Side-chain preferences of a nanobody modelled against DNA primase

A phenylalanine on one of the target's helices was the most distinctive residue of the site, offering an aromatic surface immediately beside a charged glutamate. The target was a segment of DNA primase from Enterobacterales, the enzyme that makes the RNA primers for DNA replication, and the binder was a nanobody. All structures and effects on binding described here came from computation, and none was measured.

Target sequence: MAGRIPRVFINDLLARTDIVDLIDARVKLKKQGKNFHACCPFHNEKTPSFTVNGEKQFYHCFGCGAHGNAIDFLMNFDRLEFVESIEELATSHGLDVPYEAGSGPSQMERHQRQSLYQLMENLNGFLSAGSAAIQCAASTRLS

Starting nanobody sequence: QVQLQESGGGLVQAGGSLRLSCAASGNTSSISSTGWYRQAPGKEREFVAAIAYDGNTLYADSVKGRFTISRDNAKNTVYLQMNSLKPEDTAVYYCASNSRRYWGQGTQVTVSS

Residues were numbered sequentially along each chain, not by an antibody convention. In the starting model the phenylalanine, Phe82, lay against Ser30 and Ser32 of the nanobody's first binding loop, CDR1, which also hydrogen-bonded to the target's Asp72. CDR2 reached from the target helix bearing Arg7, Ile10 and Leu14 to the strands bearing Phe58, His60 and His67, while CDR3 met the target around Cys64, His67, Met75 and Glu81. Each mutant was made from, and compared with, the best design so far, called the template.

(1) Isoleucine in place of Tyr53 left computed binding about the same. This CDR2 tyrosine had rested against Arg7, Ile10 and Leu14 of the target, whereas the smaller isoleucine kept only the contact with Arg7. The wider reach of the ring therefore seemed to bring little net benefit in this setting. The starting design remained the template.

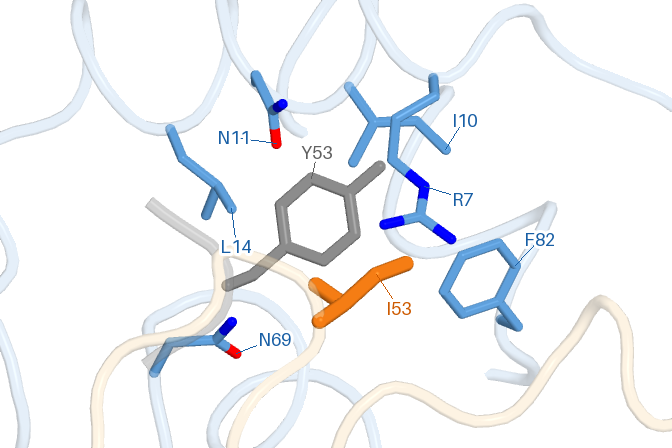
Isoleucine (orange) in place of Tyr53 (gray), with target residues in blue, including Arg7, Ile10, Leu14 and Phe82. These views use one predicted model apiece and draw its polar contacts as dashes; the text goes by what most predictions agree on, which may be fewer bonds.

(2) With histidine in place of Asn98, the nanobody was less likely to bind, by the model. The asparagine, in CDR3, had lain against the target's Met75. The mutant could not be placed reliably on the target, so its contacts were unknown, although a rigid ring may have fitted less easily than the small amide. Asn98 was retained.

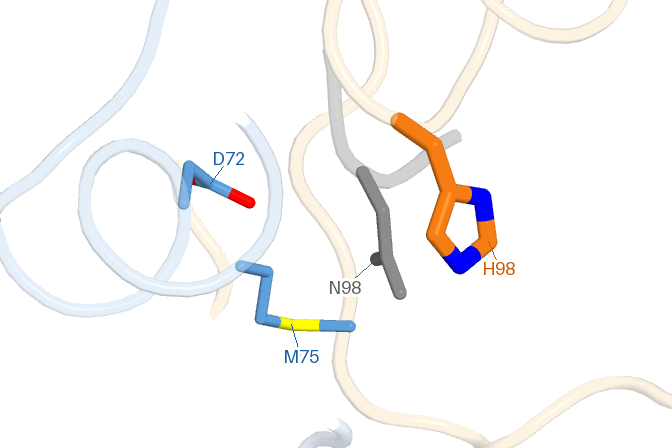
Histidine in place of Asn98, shown with the target's Asp72 and Met75.

(3) Histidines in place of both Ser32 and Thr34 sent computed binding sharply down. Within CDR1, Ser32 had hydrogen-bonded to the target's Asp72 and touched Phe82, while Thr34 had only grazed the target's His67. No dependable complex emerged for the mutant. Crowding at position 32 was a plausible cause, but the effects of the mutations could not be separated, and neither was kept.

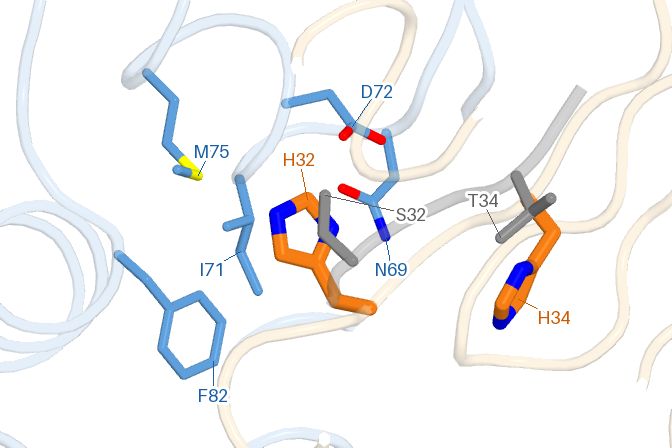
Histidines in place of Ser32 and Thr34, with Ile71, Asp72, Met75 and Phe82 of the target.

(4) A mutant carrying asparagine in place of Ser33 and tyrosine in place of Asn98 was far less likely to bind, by the model. Ser33 in CDR1 had formed a hydrogen bond with the target's Asp72, and Asn98 had met Met75 on the same target helix. Both replacements were larger and may have kept the loops from approaching that helix. With no trustworthy placement of the mutant, neither could be singled out, and the template was unchanged.

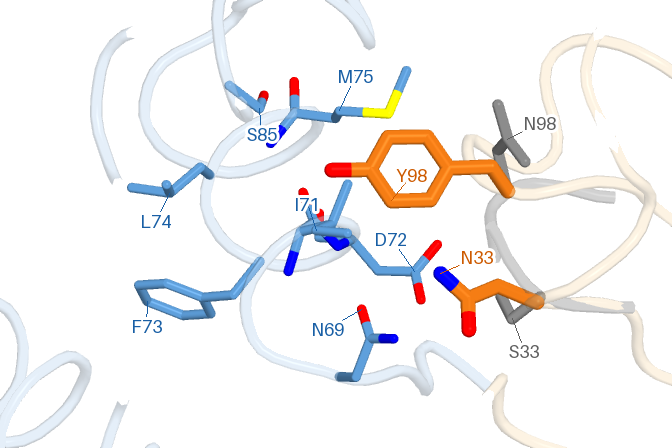
Asparagine in place of Ser33 and tyrosine in place of Asn98, overlaid on the earlier design's pose near the target's Ile71, Asp72 and Met75.

(5) Methionine in place of Ala50, together with asparagine in place of Ser99, lowered computed binding greatly. Both original residues had engaged the target's His67: Ala50 in CDR2 sat against it, and Ser99 in CDR3 hydrogen-bonded to its backbone. The mutant's binding geometry was uncertain. Short side chains may have been needed this close to the strand, though either mutation could have caused the loss. Both were discarded.

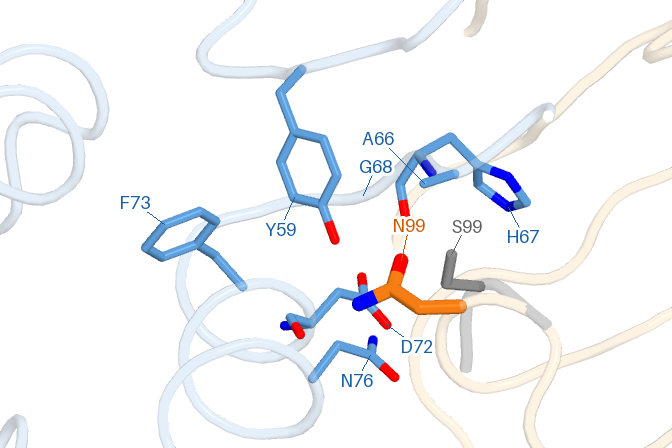
Asparagine in place of Ser99, superimposed on the earlier design's pose beside the target's His67, Asp72 and Asn76.

(6) With aspartate in place of Ser29 and alanine in place of Ser32, computed binding went up. Ser29 in CDR1 had scarcely reached the target's Phe82, whereas the aspartate lay against the target's Arg4 and formed a salt bridge with it. Alanine at position 32 gave up the hydrogen bond to the target's Asp72, but its methyl group settled against Ile71 as well as Phe82. The charge pair, the nonpolar contact or both could have supplied the gain. This double mutant became the template.

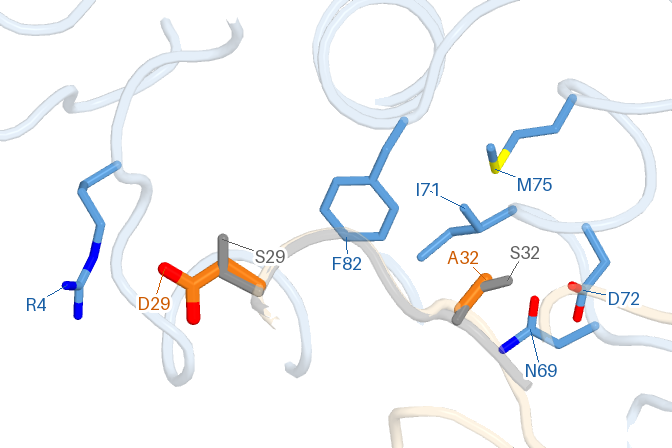
Aspartate in place of Ser29 and alanine in place of Ser32, with the target's Arg4, Ile71, Asp72 and Phe82.

(7) Isoleucine in place of Asp29 made the nanobody less likely to bind, by the model. The salt bridge disappeared, and the isoleucine only brushed the target's Arg4 and Phe82. Because Ala32 was still present, the comparison suggested that the aspartate contributed in its own right, probably by pairing its negative charge with the arginine. Asp29 stayed.

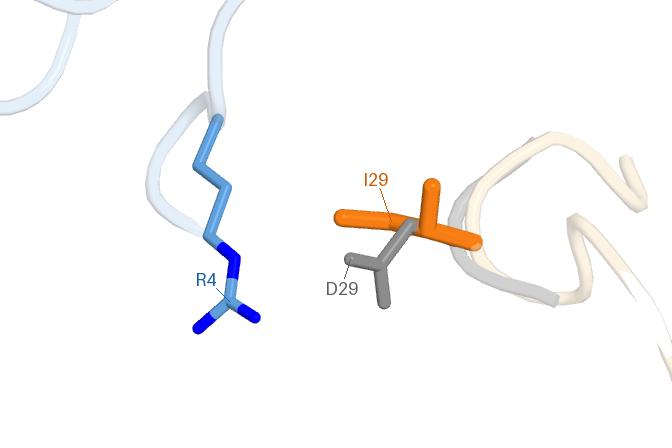
Isoleucine in place of Asp29, beside Arg4 of the target.

(8) Isoleucine in place of Tyr53, now in a template containing Asp29 and Ala32, raised computed binding. Here the tyrosine had contacted the target's Arg7, Ile10, Asn11, Leu14 and Phe82, of which isoleucine retained Arg7, Ile10 and Phe82. Elsewhere, the nanobody's Asp54 gained contact with the target's Asn11, and its Leu58 lost contact with the target's His60. In the first mutant, where the same mutation had been neutral, isoleucine had engaged only Arg7. The altered CDR1 may thus have let the branched side chain sit better among nonpolar neighbours, an example of a mutation's value depending on its background. Ile53 was carried forward.

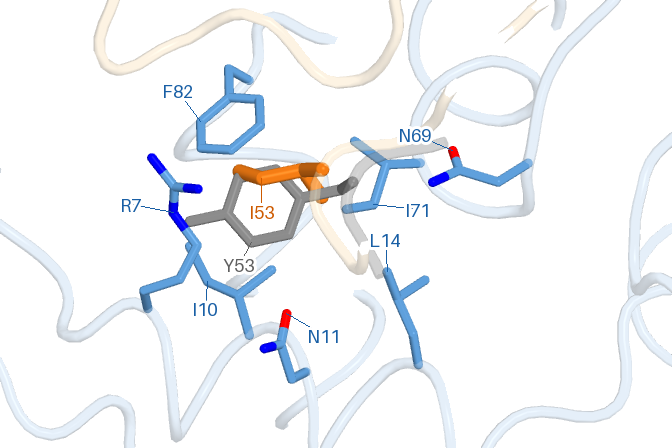
Isoleucine in place of Tyr53, among the target's Arg7, Ile10, Asn11, Leu14 and Phe82.

(9) Tyrosine in place of Gly35 caused a large fall in computed binding. The glycine, in CDR1, had been in marginal contact with the target's His67, and no reliable arrangement was found for the mutant. Since glycine has no side chain, its sparse contact did not imply free space, and there may have been no room for an aromatic ring. The template kept Gly35.

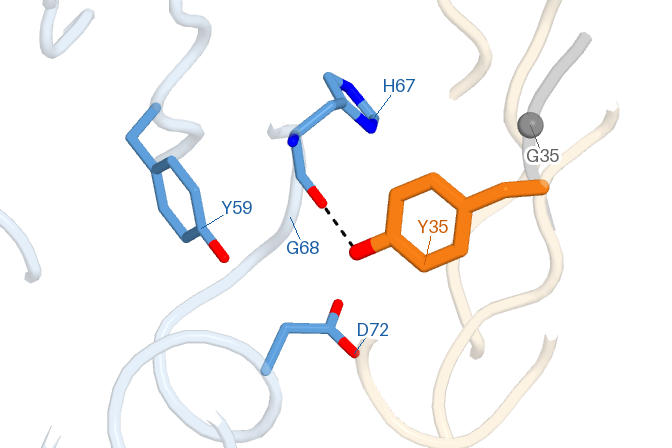
Tyrosine in place of Gly35, with Tyr59, His67, Gly68 and Asp72 of the target.

(10) With tyrosine in place of Asp54, the design was much less likely to bind, by the model. This CDR2 aspartate had leaned on Asn11 and Leu14 of the target. The mutant's position was too uncertain to reveal new contacts, so the loss could have reflected either the added bulk against the helix or the removal of the carboxylate. The mutation was dropped.

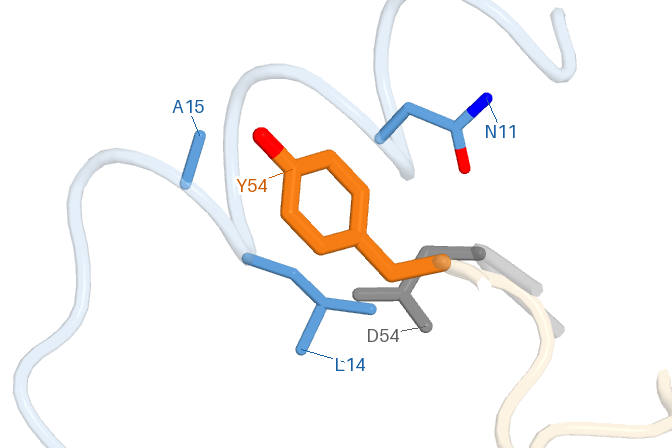
Tyrosine in place of Asp54, near the target's Asn11, Leu14 and Ala15.

(11) Leucine in place of Asp29 and tryptophan in place of Ile53 together drove computed binding far down. Asp29 had supplied the salt bridge to the target's Arg4, and Ile53 had fitted against its Arg7, Ile10 and Phe82. The model gave no credible pose for the mutant. Leucine could not preserve the charge pair, and tryptophan may have been too large, but their shares in the loss were unresolved. Neither entered the template.

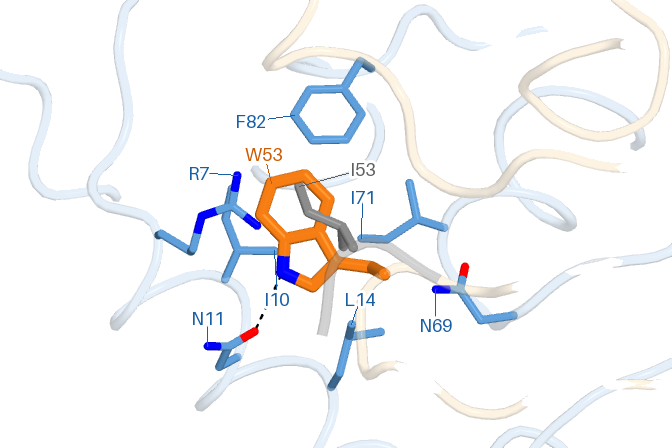
Tryptophan in place of Ile53, with target residues including Arg7, Ile10, Leu14 and Phe82.

(12) The mutant with valine in place of Ile31 and serine in place of Asp54 was far less likely to bind, by the model. Position 31 in CDR1 only skimmed the target's Phe82 before and after. Serine at position 54 largely withdrew from the target's Asn11 and Leu14, while the nanobody's Leu58 regained contact with the target's His60. These modest shifts did not fully explain so large a fall, and an effect of valine on loop shape could not be excluded. The template stood.

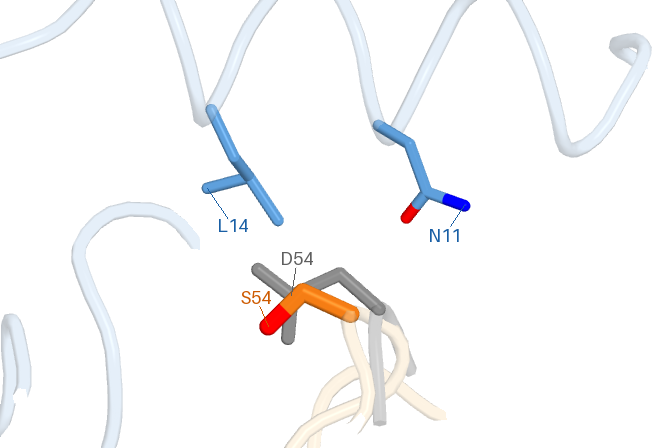
Serine in place of Asp54, shown with the target's Asn11 and Leu14.

(13) Isoleucine in place of Thr57 made no appreciable difference to computed binding. In the template, this CDR2 threonine had only glancing contact with the target's Lys56 and Phe58, and isoleucine had similarly slight contact with Phe58 alone. The side chain appeared to be peripheral, so added hydrophobicity had little to act on. Thr57 was left in place.

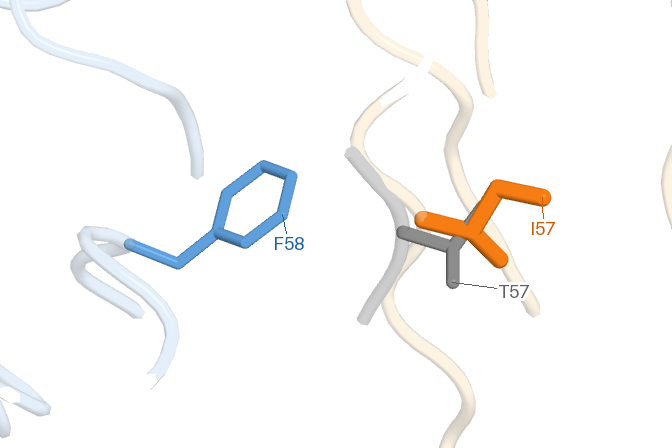
Isoleucine in place of Thr57, beside the target's Phe58.

(14) With threonine in place of Ser99, computed binding dropped steeply. The serine had hydrogen-bonded to the backbone of the target's His67 and, through its own backbone, to the target's Asp72. Threonine made neither bond and lay against the target's Asn76 instead. Although the hydroxyl group was conserved, the extra methyl apparently disturbed the geometry these bonds required. Ser99 was retained.

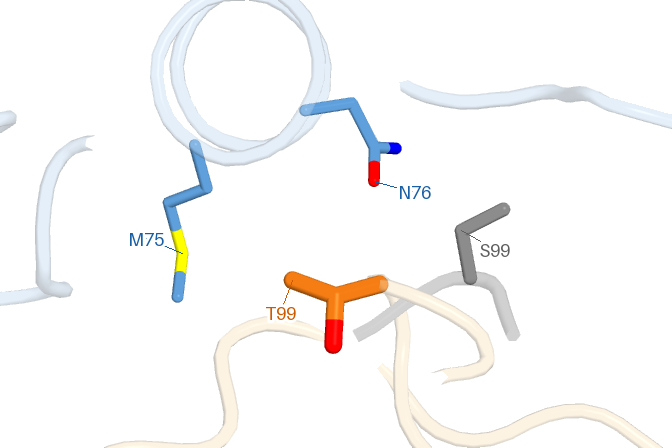
Threonine in place of Ser99, with the earlier nanobody laid onto the new pose near the target's Met75 and Asn76.

(15) Valine in place of Asn98 left the nanobody much less likely to bind, by the model. Asn98 had touched the target's Met75 and made a hydrogen bond from its own backbone to the target's Asn76. The mutant could not be positioned with confidence. As both histidine and the compact valine had fared poorly here, bulk alone was an unlikely explanation, and asparagine may have supported the particular conformation of CDR3. The template was kept.

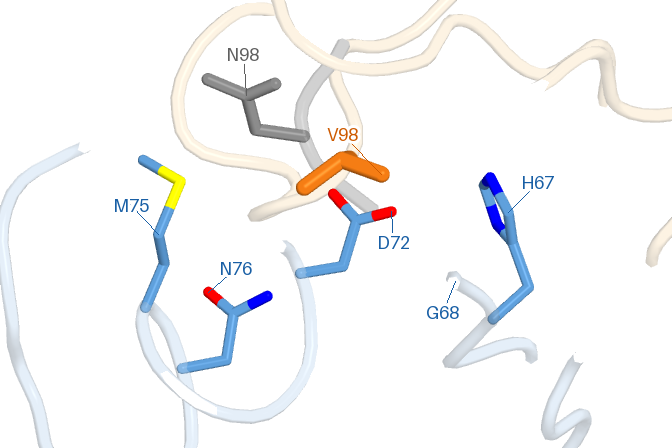
Valine in place of Asn98, overlaid on the earlier design's pose with the target's Asp72, Met75 and Asn76.

(16) Aspartate in place of Leu58 sent computed binding sharply up. The leucine, in CDR2, had rested on the target's Phe58. Aspartate preserved that contact, reached the target's Lys56 and His67, and hydrogen-bonded to the histidine. Meanwhile, the nanobody's framework Tyr37 lost its hydrogen bond and packing with His67, and Ala50 also lost contact with that residue. A carboxylate probably suited a patch flanked by lysine and histidine well enough to outweigh these losses, although no salt bridge was seen. The mutant became the template.

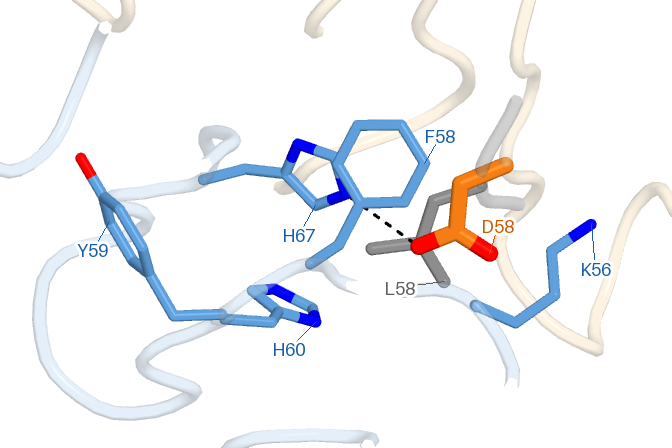
Aspartate in place of Leu58, with the target's Lys56, Phe58, His60 and His67.

The best design overall thus carried aspartate in place of Ser29, alanine in place of Ser32, isoleucine in place of Tyr53 and aspartate in place of Leu58. By the model, it was far more likely to bind than the starting nanobody, and its interface was predicted with confidence.

Final nanobody sequence: QVQLQESGGGLVQAGGSLRLSCAASGNTDSIASTGWYRQAPGKEREFVAAIAIDGNTDYADSVKGRFTISRDNAKNTVYLQMNSLKPEDTAVYYCASNSRRYWGQGTQVTVSS

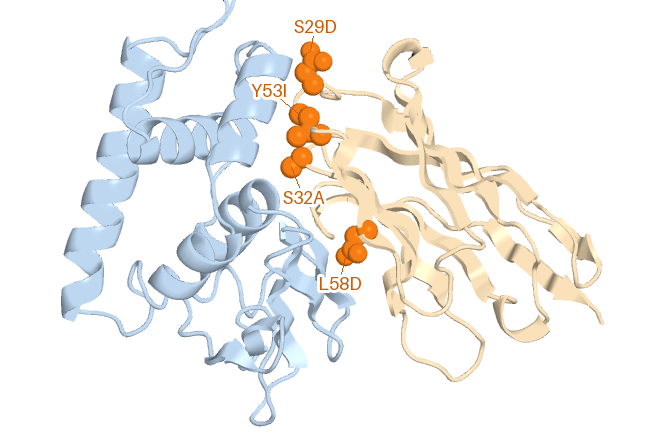
The whole final complex, with the target in pale blue, the nanobody in pale orange and the side chains that differ from the start as orange spheres.

Taken together, the predictions favored a binder with compact nonpolar side chains around the target's Phe82 and acidic ones facing its Arg4 and His67. On the nanobody, Ala32 and Ile53 filled the first role, although alanine was never tested alone and isoleucine helped only after CDR1 had changed. Asp29 and Asp58 filled the second. The modelled interface also rested on inherited polar residues of the nanobody: Ser33 at the target's Asp72, Asp54 at its Asn11 and Leu14, Asn98 at its Met75 and Asn76, and Ser99 at its His67 and Asp72. The nanobody's Phe47, Asn56, Arg100 and Arg101 made further contacts, the last through a salt bridge to the target's Glu81, but were never varied.

The predictions disfavored a hydrophobic residue at nanobody position 29, tyrosine at position 35 or 54, and every replacement tried at positions 98 and 99, even threonine for serine. Paired mutations that enlarged the small residues at positions 32 to 34 or 50 also fared badly, whereas position 57 tolerated isoleucine. In the model, this target was best served by short, closely fitted side chains with specific polar partners, and by avoiding added bulk where the loops already lay near its surface.